Designing a minibinder against a UPF0237 protein

A tyrosine sits on a strand of our target, offering an aromatic ring for packing and a hydroxyl for hydrogen bonding. The target is the UPF0237 protein HMPREF1143_1100 from Bacillota, and our binder is a helical protein of 90 residues. All structures here are modelled, so every binding effect is a prediction, not a measurement.

The target sequence: MNAVVTVVGKDMVGIIHKVSGKLLEHNLNILDINQSVVGDYFTMIMLIDITNIGENFEKLCSEFDEIGKEIGQKIIIQHENLFNAMHTI

The starting binder: SKAQKILFNFLDKFPNAIVAQYFLMLLEPGYKEAMKYKGDPNLDEIIEEIVEEMMEEYRERLLEKAGMSEEDYEIMKNTLIELLKEMLNN

Predicted starting complex, target first:
Amino acid sequence: MNAVVTVVGKDMVGIIHKVSGKLLEHNLNILDINQSVVGDYFTMIMLIDITNIGENFEKLCSEFDEIGKEIGQKIIIQHENLFNAMHTI
Amino acid sequence: SKAQKILFNFLDKFPNAIVAQYFLMLLEPGYKEAMKYKGDPNLDEIIEEIVEEMMEEYRERLLEKAGMSEEDYEIMKNTLIELLKEMLNN
Repeated sequence: MNAVVTVVGKDMVGIIHKVSGKLLEHNLNILDINQSVVGDYFTMIMLIDITNIGENFEKLCSEFDEIGKEIGQKIIIQHENLFNAMHTI
Repeated sequence: SKAQKILFNFLDKFPNAIVAQYFLMLLEPGYKEAMKYKGDPNLDEIIEEIVEEMMEEYRERLLEKAGMSEEDYEIMKNTLIELLKEMLNN
């Protein structure tokens, strides 16, 4: 069971650290990362294994929203369905 | 900044991960191509041409694979144009 995390905003130090630290708190593994900088903007798309998230997915979404506001990034997390997992990235 | 508002507004309107991925995937090469013309007095028109060409190339994928309506396709195209103009004109 996977989710996709999309991170976009003005490039700054520590974006990956903040996002990956939150994933560690939930004991979630990162399966793939596609990251680049476009002009002054950081962009990152992560595939994560959420098999162990249990009932905490909404909490994770909420926490990423809070982190996004803190570090000036738009962070979107979405459940990947089986069909979309075959077509993503 | 205005560019950031354009970006965040698009992602708020289209939180679908597939749509967001295509948007970002088009943004990077669009930016790189437009940068070649930075300072050109016709830059805005050049950006429009670059985006129109890229969007047409990806039209079938956006409508069929990403499941975008024609209306949403046009919103993405116009957003890319607006965003690139803002990023390159400051």

That tyrosine, Tyr41, meets the binder's Ser1, Ala3, Gln4 and Leu7. Farther along, binder helix 1 reaches the target's Lys74, while helix 2 crosses strands bearing Val8, Val38 and Ile45. Every replacement below is made in the binder and judged against the parent, the best design so far.

True or false: methionine in place of Gln4, with aspartate in place of Leu27, weakens binding? True, it is predicted to be far weaker. Gln4 in helix 1 rests against target Tyr41 and makes a backbone hydrogen bond to it, while Leu27 in helix 2 only grazes target Val38. No reliable complex emerges, so we cannot trace the damage.

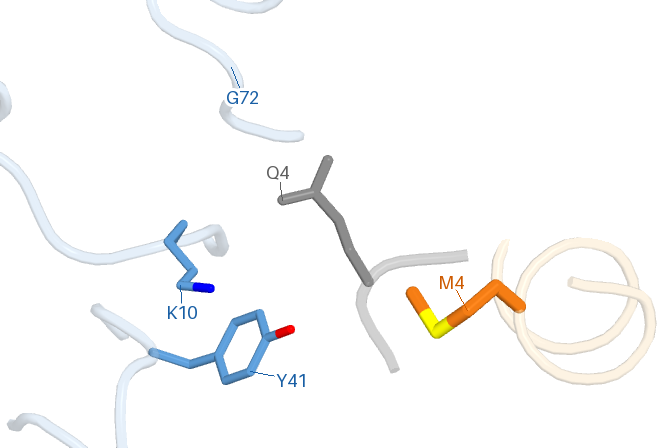
Methionine (orange) in place of Gln4 (gray), laid onto the parent's pose, with target Lys10, Tyr41 and Gly72 (blue). In every panel, a dashed line is a polar contact in that particular model; the description keeps to bonds found in a majority of the models.

May I ask whether arginine in place of Ile18, with phenylalanine in place of Gln21, loosens the hold? No, the predicted hold is about the same. In helix 2, Arg18 reaches target Phe83 and Met86, where isoleucine had no steady partner, and Phe21 keeps glutamine's contact with target Ile45. Extra contact need not help, and the parent stays.

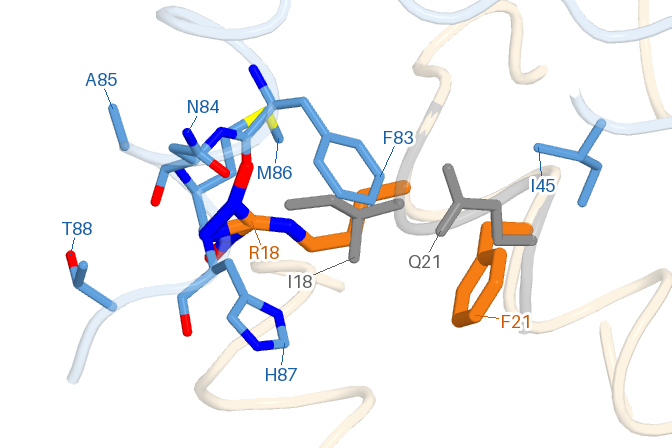
Arginine and phenylalanine in place of Ile18 and Gln21, with target Ile45, Phe83 and Met86.

Is leucine in place of Ala3, with tyrosine in place of Gln4, an improvement or a regression? A large predicted regression. Both original residues lie against target Tyr41, and the design finds no convincing placement. Perhaps this corner lacks room for bigger side chains.

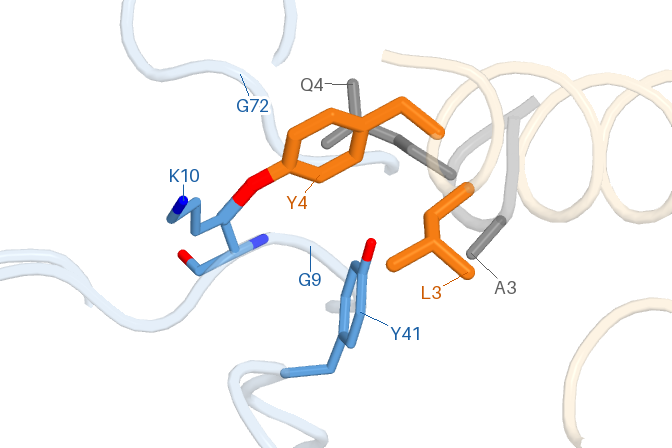
Leucine and tyrosine in place of Ala3 and Gln4, with target Lys10 and Tyr41.

True or false: asparagine in place of Phe8, with glycine in place of Leu24, makes a weaker binder? True, by a wide computed margin. Phe8 covers target Gly9, Gln73 and Lys74, and Leu24 covers target Val8, Thr43 and Ile45. Stripping nonpolar surface from both helices may explain why the binding arrangement becomes uncertain.

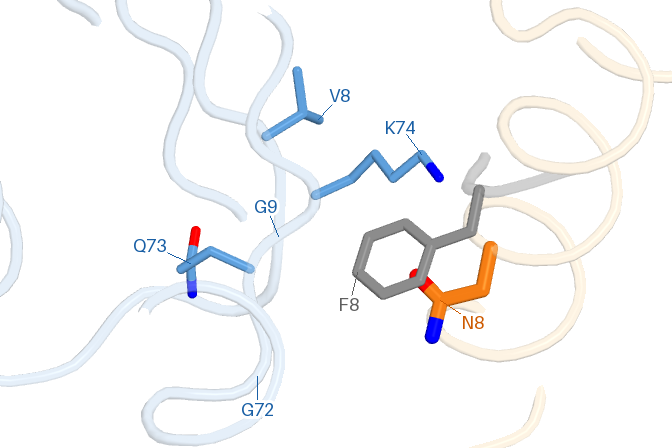
Asparagine in place of Phe8, with target Gly9, Gln73 and Lys74.

Does tryptophan in place of Leu24, with methionine in place of Tyr31, reduce the hold? Yes, the modelled hold is reduced. Trp24 trades target Ile45 for Val38, Tyr41 and Phe42, and hydrogen bonds to target Ser36, which loses its bond to binder Glu28. Met31 keeps target Val38 but loses Gly39, and binder Ile18 gains target His87. The bulky indole may unsettle helix 2.

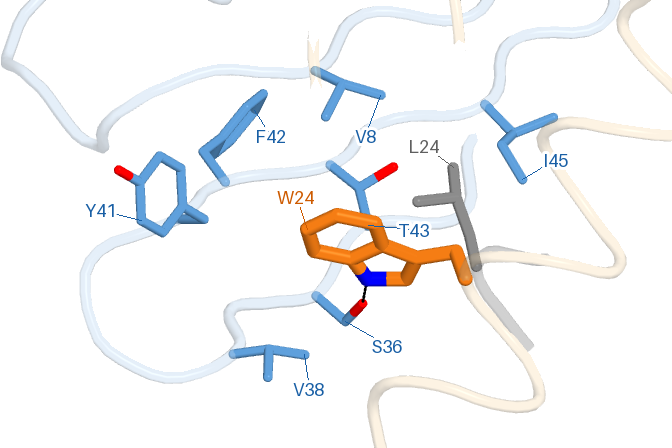
Tryptophan in place of Leu24, with target Val8, Ser36, Val38 and Tyr41.

For binding, is methionine in place of Leu24, with phenylalanine in place of Met87, a gain or a loss? A large predicted loss. Met24 keeps leucine's partners and adds target Thr6, while Phe87 in helix 4 keeps target Val38 and adds Tyr41. The contacts do not explain this result.

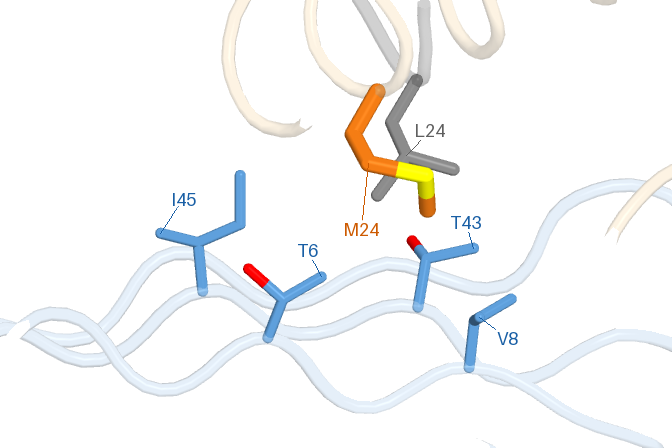
Methionine in place of Leu24, with target Thr6, Val8, Thr43 and Ile45.

True or false: lysine in place of Asn16, with glutamate in place of Arg61, weakens binding? False; predicted binding barely shifts. Loop residue Asn16 brushes target Gln78, whereas lysine lies against target Met86. Position 61 in helix 3 has no steady partner either way. We keep the parent.

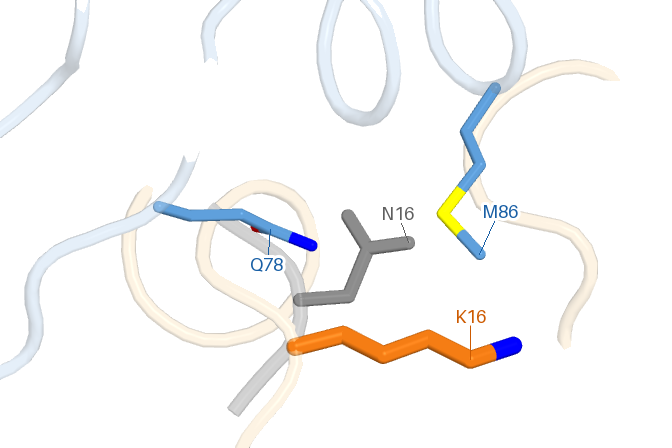
Lysine in place of Asn16, with target Gln78 and Met86.

Would you say lysine in place of Leu7, with tyrosine in place of Lys65, loosens the grip? Yes, the computed grip is far poorer, with no trustworthy placement. Lys65 in helix 3 has no lasting target contact, but Leu7 nestles against target Val8 and Tyr41. A charge on that nonpolar patch is the likelier cause.

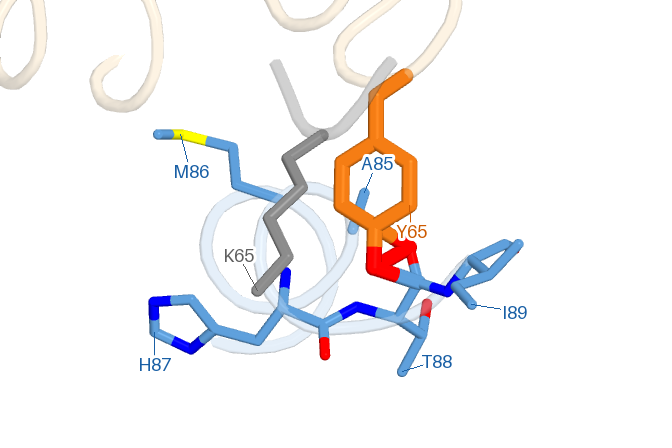
Tyrosine in place of Lys65, with target residues Ala85 through Ile89.

Is glutamine in place of Phe8, with valine in place of Lys65, better or worse than the parent? Far worse, in prediction, and the complex is poorly defined. Again an amide replaces the ring that covered target Gly9. Glycine leaves backbone exposed, which may suit a flat ring, though neither design changes Phe8 alone.

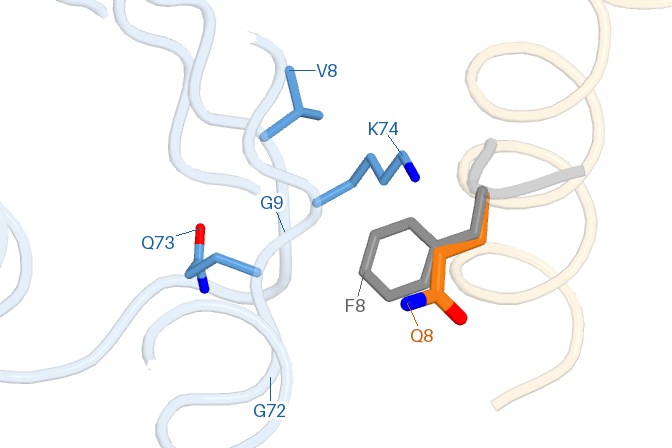
Glutamine in place of Phe8, with target Gly9, Gly72, Gln73 and Lys74.

True or false: tyrosine in place of Ala3, with phenylalanine in place of Met87, gives a weaker binder? True, it is expected to be much weaker. Ala3 touches target Tyr41, Met87 touches target Val38, and with rings at both positions no dependable fit appears. Crowding is plausible at either.

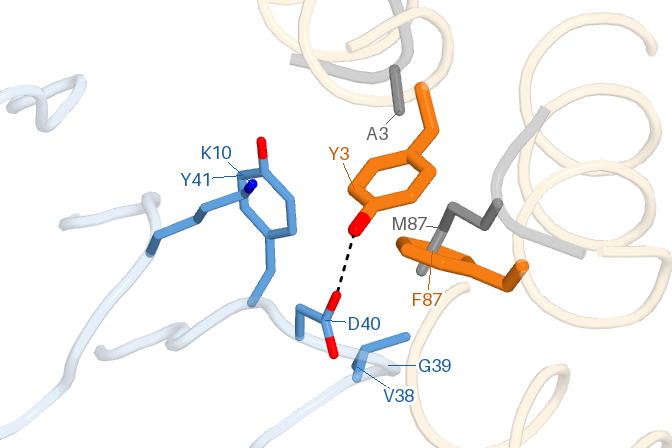
Tyrosine and phenylalanine in place of Ala3 and Met87, with target Val38 and Tyr41.

Does asparagine in place of Asp12, with arginine in place of Tyr31, lessen the hold? Yes, the predicted hold drops sharply. Neutral asparagine cannot keep aspartate's salt bridge to target Lys74, and arginine lacks the ring that lay over target Val38 and Gly39. Either could matter, and the new contacts are too uncertain to read.

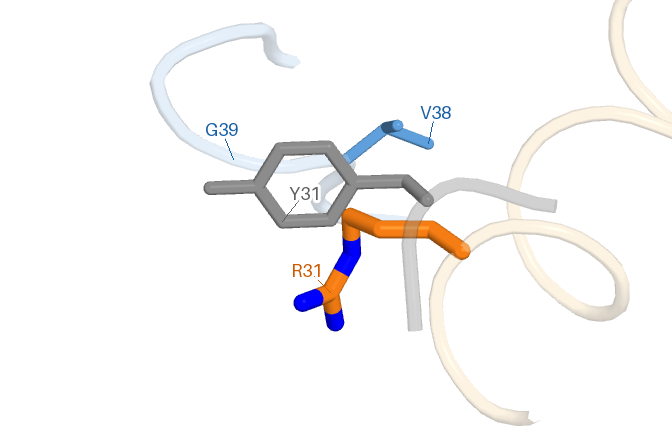
Arginine in place of Tyr31, with target Val38 and Gly39.

Is leucine in place of Ala3, with proline in place of Asp12, an advance or a setback? A large predicted setback, without a credible complex. Leucine again adds bulk beside target Tyr41, while proline forfeits the bridge to target Lys74 and, lacking a backbone amide hydrogen, may distort helix 1.

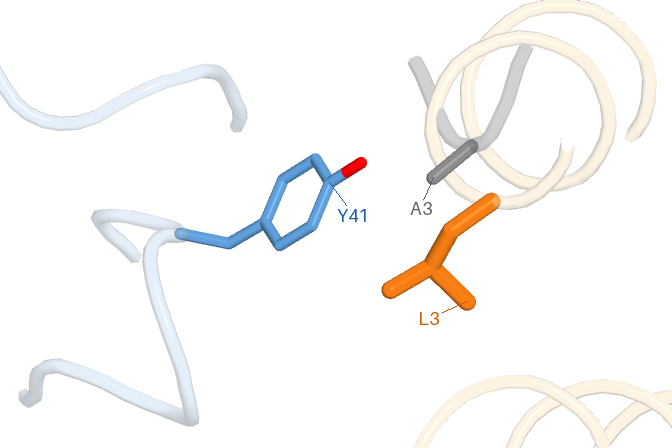
Leucine in place of Ala3, with target Tyr41.

True or false: phenylalanine in place of Gln21, with asparagine in place of Leu24, weakens binding? True, modelled binding is far weaker. Asn24 only skims the strands that leucine pressed against. New target contacts, Phe21 with Phe83, Phe8 with Gly72 and Ala20 with Thr6, do not compensate. Since Phe21 was tolerated earlier, losing leucine's fit is the probable cause.

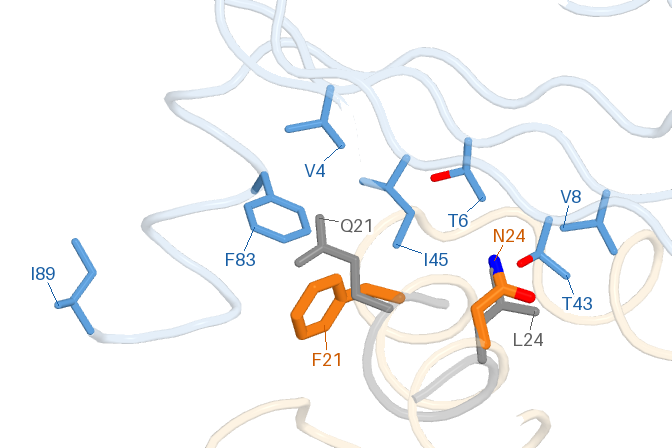
Phenylalanine and asparagine in place of Gln21 and Leu24, with target Val8, Thr43, Ile45 and Phe83.

May I ask whether isoleucine in place of both Leu7 and Leu11 reduces the hold? No, the predicted hold becomes firmer. The target partners are unchanged: Val8 and Tyr41 for Ile7, and Val8, Lys74 and Ile76 for Ile11. Binder Gln4 gains a hydrogen bond to the backbone of target Lys10. Branching nearer the backbone may seat helix 1 better, though neither replacement can claim sole credit. Both carry forward in the new parent.

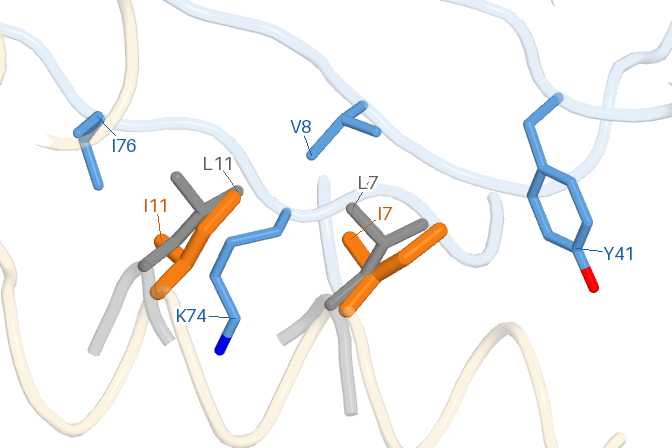
Isoleucines in place of Leu7 and Leu11, with target Val8, Tyr41, Lys74 and Ile76.

Is glutamate in place of Ile11, with arginine in place of Met87, an improvement or a regression? A large computed regression, leaving the placement in doubt. Glutamate might seem a match for target Lys74, but isoleucine lies against it through nonpolar contact, as Met87 does against target Val38. Charges probably sit badly on these surfaces.

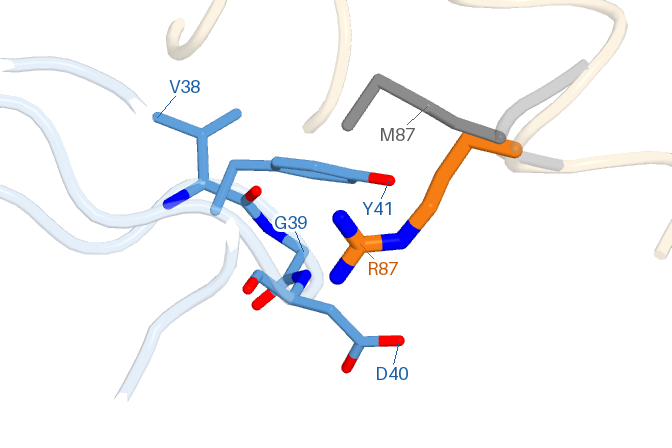
Arginine in place of Met87, laid onto the parent's pose, with target Val38, Asp40 and Tyr41.

True or false: glutamine in place of Ala20, with tyrosine in place of Gln21, makes a weaker binder? False, it is predicted to be stronger. Gln20 grazes target Thr6 and Ile76, as alanine did, and now Gln78. Tyr21 keeps target Ile45 but gives up Ile89, while binder Pro15 gains a backbone hydrogen bond to target Gln78. Together the replacements may settle the loop before helix 2. This design becomes the parent.

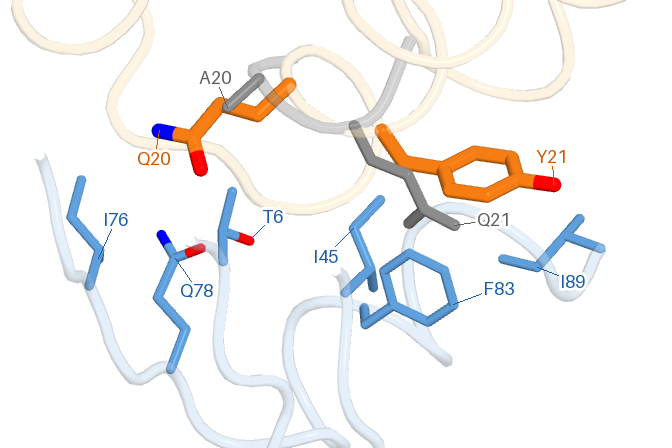
Glutamine and tyrosine in place of Ala20 and Gln21, with target Thr6, Ile45, Ile76 and Gln78.

Does leucine in place of Ile18, with asparagine in place of Gln20, loosen the hold? Yes, the expected hold is looser. Position 18 moves from target Phe83 and Met86 to Ala85, and the shorter Asn20 no longer reaches target Gln78. These losses seem to outweigh binder Ile11 regaining target Val8.

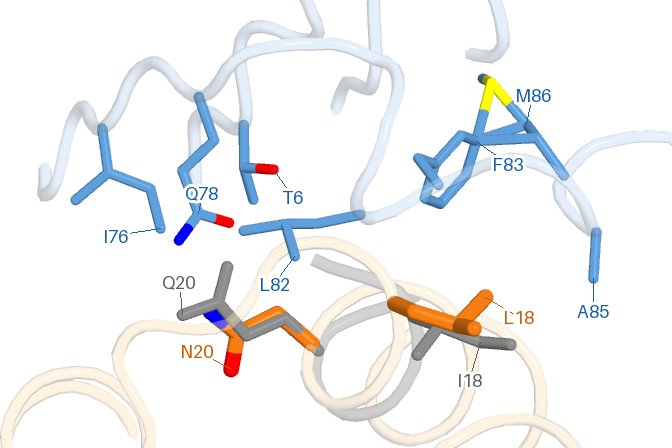
Leucine and asparagine in place of Ile18 and Gln20, with target Gln78, Phe83, Ala85 and Met86.

Is methionine in place of Ile18, with serine in place of Tyr31, a step up or down? A long step down in predicted binding. Met18 keeps target Phe83 but swaps Met86 for Ala85. Ser31 scarcely reaches target Val38 and loses Gly39. Position 18 tolerated arginine in an earlier parent, so suspicion falls mainly on the missing ring.

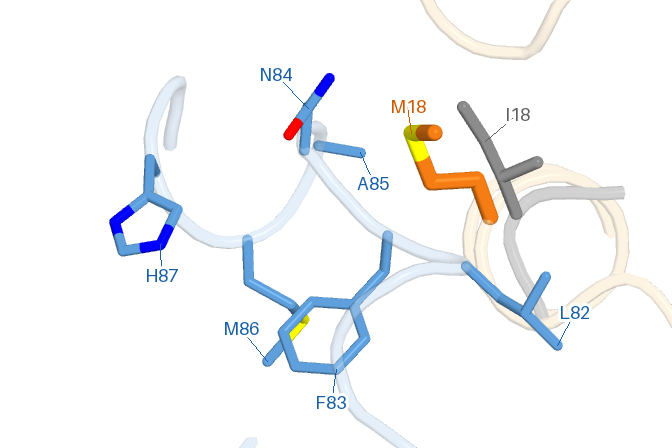
Methionine in place of Ile18, with target Phe83, Ala85 and Met86.

The best design overall carries Ile7, Ile11, Gln20 and Tyr21. It is predicted to bind far better than the start, and its interface is modelled with confidence.

Its sequence: SKAQKIIFNFIDKFPNAIVQYYFLMLLEPGYKEAMKYKGDPNLDEIIEEIVEEMMEEYRERLLEKAGMSEEDYEIMKNTLIELLKEMLNN

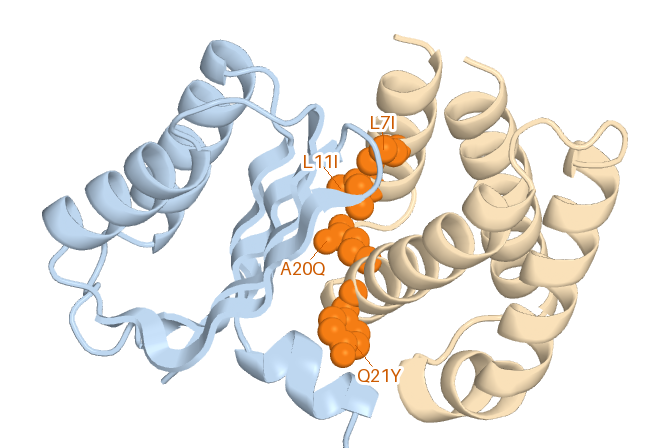
The final complex, with the target pale blue, the binder pale orange and side chains that differ from the start as orange spheres.

So what does this target want? Because replacements came in pairs, preferences at single positions are inferences. In binder helix 1, the predictions favor small Ala3 and hydrogen-bonding Gln4 beside target Tyr41, isoleucines at 7 and 11, the Phe8 ring over target Gly9, and acidic Asp12 opposite target Lys74.

In helix 2, they favor Ile18 against target Phe83 and Met86, Gln20 together with Tyr21, leucine's particular shape at 24, and Glu28 within bonding reach of target Ser36. Aromatic Tyr31 and flexible Met87 from helix 4 cover target Val38. They disfavor bulk at binder position 3, charges at 7, 11 and 87, a ring at 87, and giving up the rings at 8 and 31. Above all, they favor a close fit over simply touching more of the target.